Side-chain substitutions in a minibinder against a DNA-binding protein

The starting design was a 93-residue minibinder that laid two helices against a largely helical target, a DNA-binding protein or possibly one domain of it.

Target sequence: MRMAESKRVQRLLRVFIALDEHPIIGLSNKDLSVGLGLTPSQVSRDIDDLVASGLVIKLENGNYAYGIKTLQIAERFRQQHERLQSKIAEIGKRVDVD

Starting binder: GKRERRRALKAERRALQQEYADLAAKLAQLKADLKETFAQLREAAGEGDQAALDELGPRAANLVIEAFVTGIQMLQVLQQELDVVEAMDRDLQ

Predicted starting complex, target first:
Amino acid sequence: MRMAESKRVQRLLRVFIALDEHPIIGLSNKDLSVGLGLTPSQVSRDIDDLVASGLVIKLENGNYAYGIKTLQIAERFRQQHERLQSKIAEIGKRVDVD
Amino acid sequence: GKRERRRALKAERRALQQEYADLAAKLAQLKADLKETFAQLREAAGEGDQAALDELGPRAANLVIEAFVTGIQMLQVLQQELDVVEAMDRDLQ
């Protein structure tokens, strides 16, 4: 039972990461099942969990892509990375003088 | 004294810069490994090689987790470098 649950979680993560291939137009169930070597039923169950969490969204074209929650997390990382580098560079202009 | 403290802070900052560079290189390698692993999964799926799919699946999942942790570590190292340069700046005042 625990090994089956761990394999399911690992599978779900593979589905989630695969969506990075086409983040704007998304991927269909067939794209995911063929690309990952999963059955359409396996993909459907993993996608349902990802959609329920808000990490994935079904687009109007029927494909799946990253949802708003995933984009917000990524944007917060990008913003913090940029802010830290900018602050270091600004202060560095003063403290890098010998 | 001030000279010794400034030298220590400079050394700490250089170490953090090296750690950031190492993590960035690690993340780049993890991304390359993910790309390769996904290509192998596509090939195994096309051949119907279930044993390969069962082996490669966990590898891909672990690479994803490691890439995420590496990204977090990079932000933590940048925060530490900011703390060091702020201390150096404070000492100049």

The binder's second helix supplied most of the packing, running from target Q10, L13 and I17 to the stretch between target F77 and V95. Its first helix made polar contacts toward the target's C-terminus and set binder F38 against target I17 and A18. All structures and binding outcomes here were computational estimates, and none was measured. Each variant was made from, and compared with, the best design so far, called the incumbent.

The binder substitution L41I, in the first helix, was predicted to be helpful. Leucine had only grazed target R14, G35 and L36, whereas isoleucine packed against L36, and binder F38 gained contact with target R14. Branching closer to the backbone probably suited this hydrophobic spot. The variant became the incumbent.

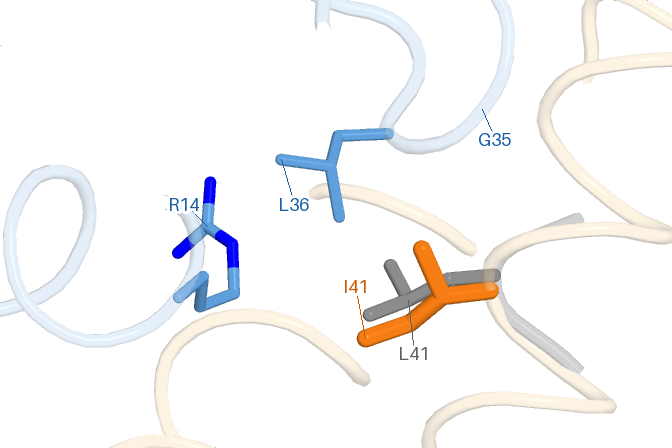
Binder L41I beside target R14, G35 and L36, with the old side chain gray, the new one orange and target residues blue. Dashes in these pictures mark polar contacts in a single prediction; the text counts only contacts that most of the models share.

F38W, a turn away, was predicted to be harmful. Tryptophan kept phenylalanine's contacts with target R14, I17 and L36 but lost A18. Binder I41 also lost target L36, and binder A60 lost target R14, suggesting that the larger ring disturbed its neighbours. The incumbent stood.

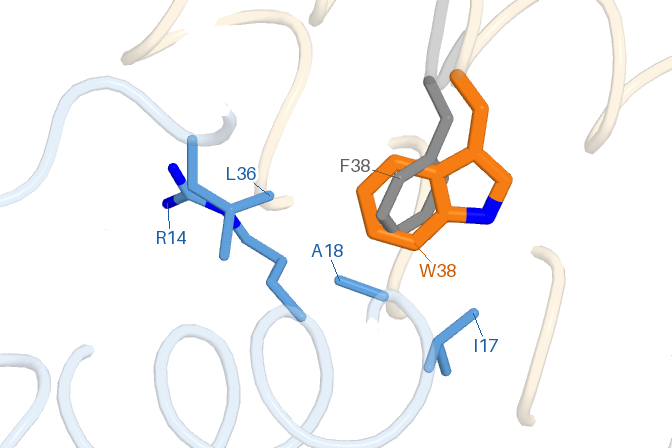
Binder F38W beside target R14, I17, A18 and L36.

In the second helix, L78Q came out as very harmful in the prediction. Leucine had nestled among target H81, L84, Q85 and I88, while the glutamine variant could not be placed reliably. A polar amide was presumably a poor replacement in so enclosed a site, and L78 stayed.

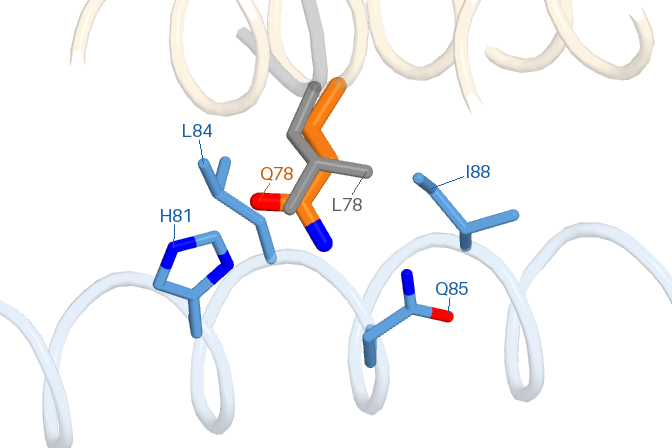
Binder L78Q with target H81, L84, Q85 and I88.

For L75F, the predicted effect was strongly harmful. Leucine had rested on target F77 and H81. Phenylalanine kept H81 but traded F77 for Q80 and L84, and binder F38 lost target R14 and A18. The ring may have shifted how the whole binder sat, and it was not kept.

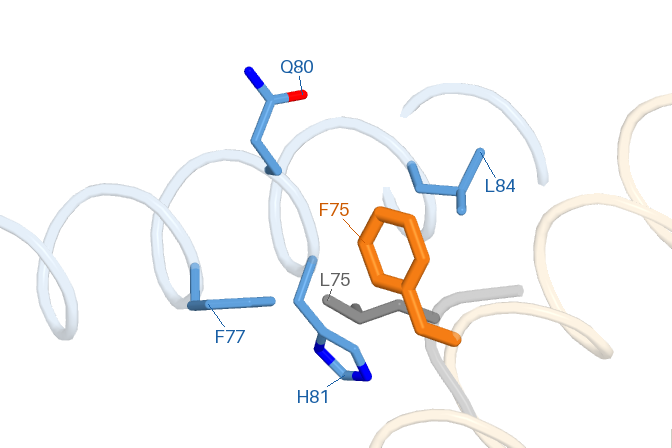
Binder L75F with target F77, Q80, H81 and L84.

E81Y was predicted to be very harmful and was dropped. Glutamate had packed against target I88, probably through the hydrocarbon part of its side chain. The tyrosine variant gave no trustworthy arrangement, so its contacts could not be interpreted.

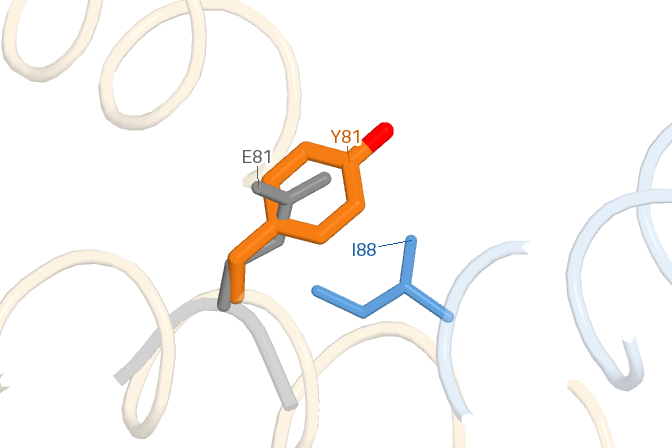
Binder E81Y next to target I88.

The prediction for G57D, in the second helix, was harmless, with about no change. Glycine had scarcely reached target R14, while aspartate packed against it and formed a salt bridge. Binder L53 lost target G37, however, which may have offset the new charge pair. The incumbent kept glycine.

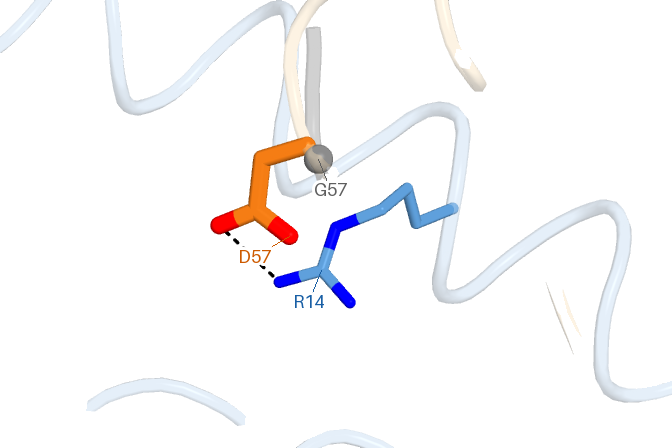
Binder G57D next to target R14.

I65M was computed to be harmful and was set aside. Both side chains packed against target L13, and binder R6 even gained a hydrogen bond to the backbone of target D98. The contacts did not explain the decline.

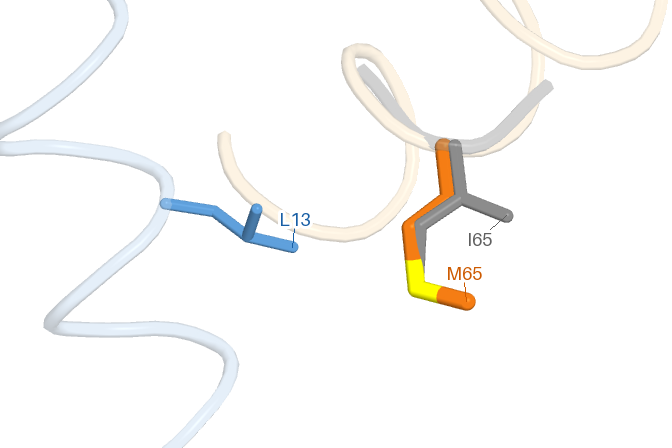
Binder I65M next to target L13.

With L82I, the predicted effect was severely harmful. Leucine had lain against target L84, K87 and I88, but the position of the isoleucine variant was uncertain. Since the two residues share size and hydrophobicity, shape was the likely issue. Leucine remained.

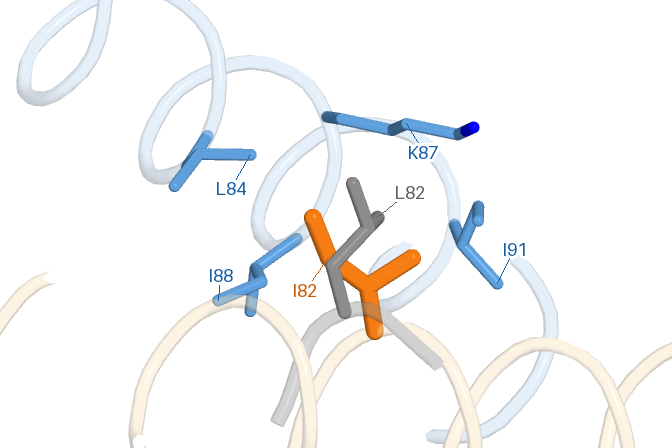
Binder L82I with target L84, K87, I88 and I91.

L75W was predicted to be very harmful and was discarded. Leucine's packing on target F77 and H81 gave way to a model too uncertain to read. Together with the phenylalanine result, this suggested that the site accommodated aromatic bulk poorly.

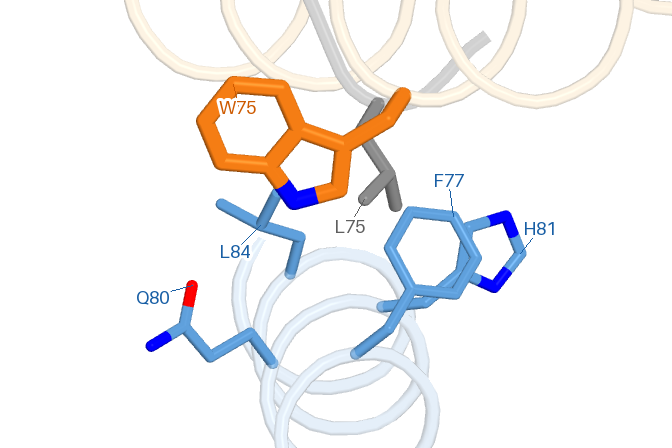
Binder L75W with target F77, Q80, H81 and L84.

Back in the first helix, Y20W was harmful by prediction. Tyrosine had hydrogen-bonded to target H81 and Q85, which tryptophan merely brushed. The indole probably could not stand in for a well-placed hydroxyl, and Y20 was retained.

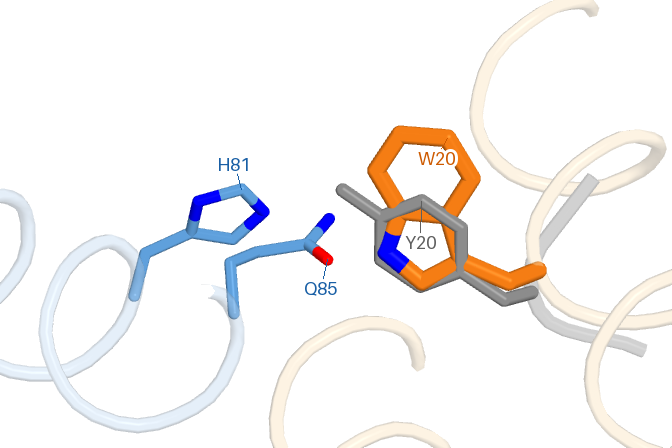
Binder Y20W beside target H81 and Q85.

The L82Y substitution was predicted to be strongly harmful. Tyrosine kept leucine's contacts with target L84, K87 and I88 and added I91, while binder Q79 and V85 gained target L84 and I88, respectively. Binder L78, though, lost target I88. As with isoleucine, leucine's particular fit seemed hard to replace, even by wider contact, and the incumbent held.

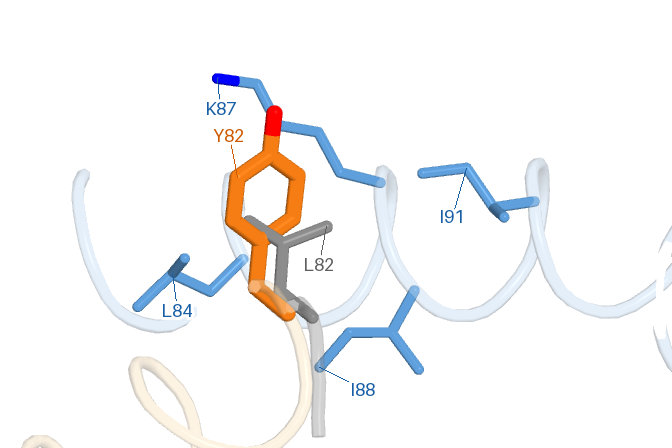
Binder L82Y with target L84, K87, I88 and I91.

F38M was predicted to be helpful. Methionine kept target I17 and A18 but gave up the ring's contacts with R14 and L36. Binder A45 gained target L36, while binder L53 and A60 lost target G37 and R14, respectively. Given that tryptophan had fared worse, a slimmer, flexible hydrophobic chain may have let the helix settle better. The new incumbent carried L41I and F38M.

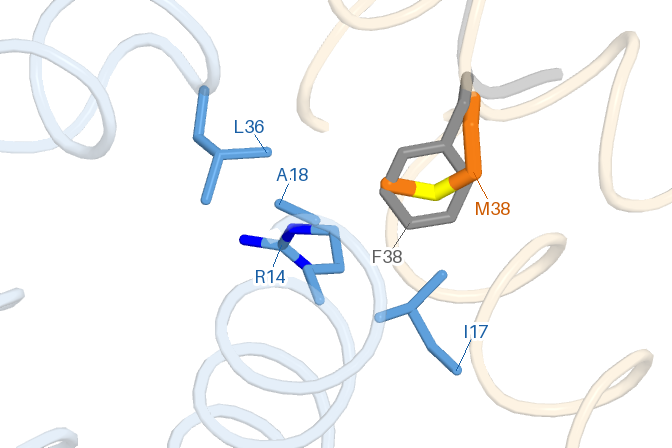
Binder F38M beside target R14, I17, A18 and L36.

On this background, E81Y was again predicted to be very harmful. This time tyrosine could be placed, and it packed against target I88 just as glutamate had. The contacts offered no explanation, and E81 stayed.

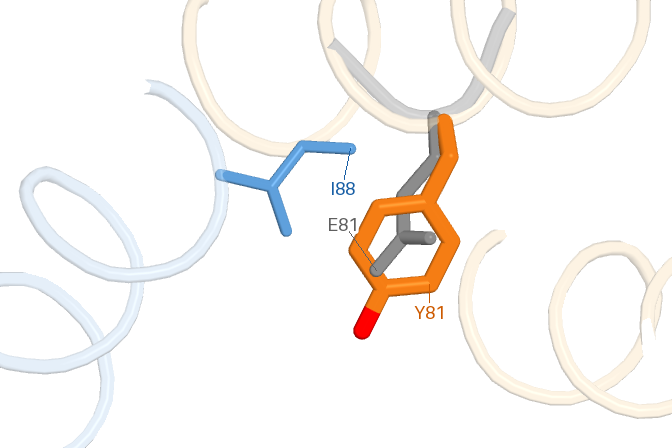
Binder E81Y shown with target I88.

R13Y, in the first helix, was predicted to be harmless but brought no clear gain. Arginine's salt bridge with target D96 was replaced by tyrosine packing on target I88 and V97. Binder R6 and K10 gained hydrogen bonds to the backbone of target D96, and K10 also met target V97. The exchange apparently balanced out, and it was not carried forward.

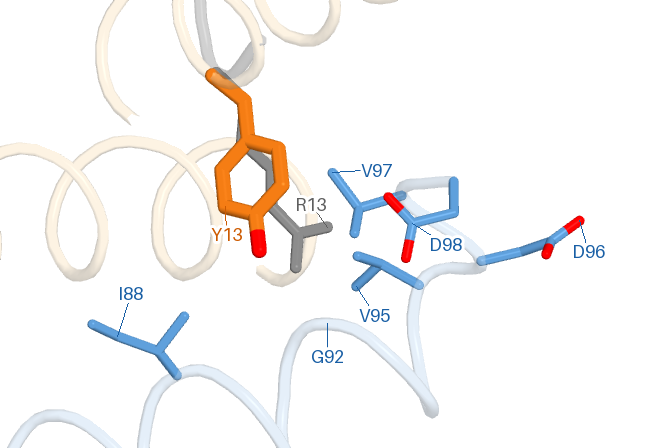
Binder R13Y with target I88, G92, V95, D96, V97 and D98.

Made in the incumbent carrying M38, L75F was computed to be harmful, though less so than before. Leucine had contacted target F77, Q80 and H81, whereas phenylalanine met Q80 and L84. A new salt bridge between binder E86 and target K87 did not rescue the variant. Both phenylalanine variants lost target F77, hinting that this contact mattered, and leucine was kept.

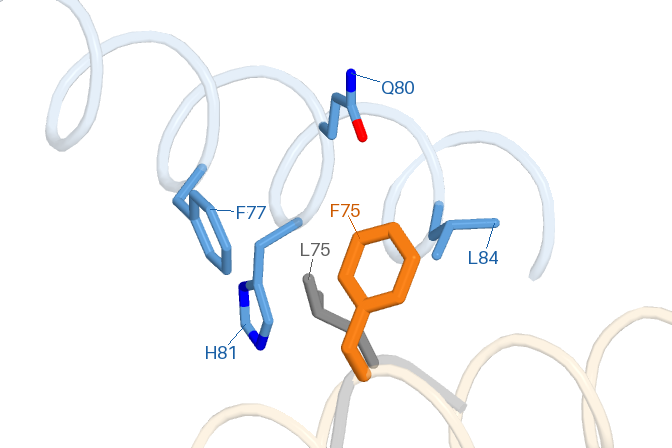
Binder L75F shown with target F77, Q80, H81 and L84.

For V64F, in the second helix, the predicted effect was helpful. Valine had touched only target I17, while phenylalanine spanned target L13, F16 and I17, and binder I65 regained target L13. The ring probably covered a hydrophobic patch that valine was too short to fill. This variant became the incumbent.

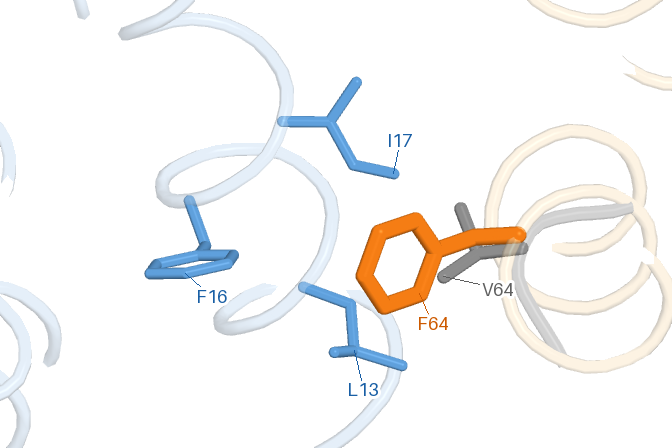
Binder V64F beside target L13, F16 and I17.

D89E was predicted to be harmless, leaving things about level. Like aspartate, glutamate packed against target I91 and formed a salt bridge with target R94, so the site seemed to tolerate either length of acid. The incumbent kept D89.

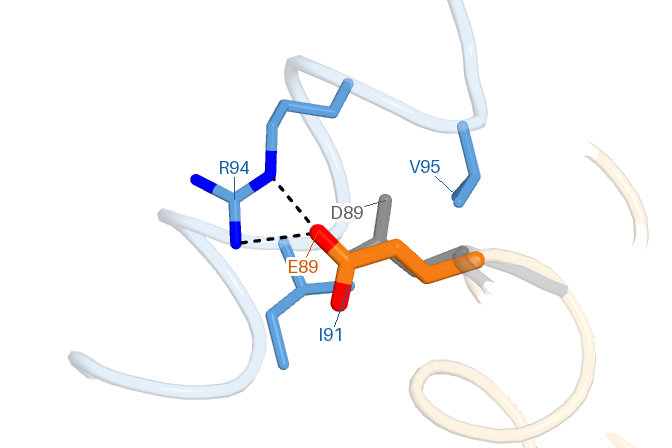
Binder D89E beside target I91, R94 and V95.

The best design overall combined L41I, F38M and V64F, and was predicted to be far better than the start.

Final binder: GKRERRRALKAERRALQQEYADLAAKLAQLKADLKETMAQIREAAGEGDQAALDELGPRAANLFIEAFVTGIQMLQVLQQELDVVEAMDRDLQ

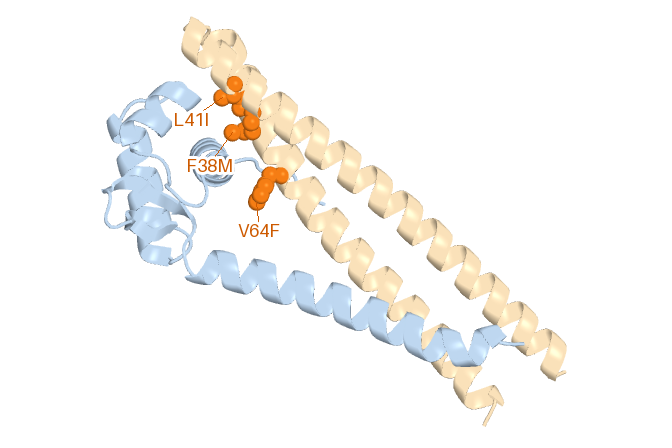
The whole final complex, with the target pale blue, the binder pale orange and side chains that differ from the start as orange spheres.

Against the target's N-terminal region, the predictions favored hydrophobic side chains sized to each site: an aromatic ring at binder position 64 over target L13, F16 and I17, methionine at 38 against target I17 and A18, and isoleucine at both 41 and 65, against target L36 and L13, respectively.

Along the target's C-terminal stretch, they favored keeping binder leucines 75, 78 and 82, glutamate at 81, and tyrosine at 20 for its hydrogen bonds to target H81 and Q85. Either acid served at binder position 89, and either arginine or tyrosine at 13, while an added salt bridge from 57 brought no clear benefit. The binder choices they disfavored were the aromatic rings tried at 75, 81 and 82, isoleucine at 82, glutamine at 78, methionine at 65, and tryptophan at 20 or 38.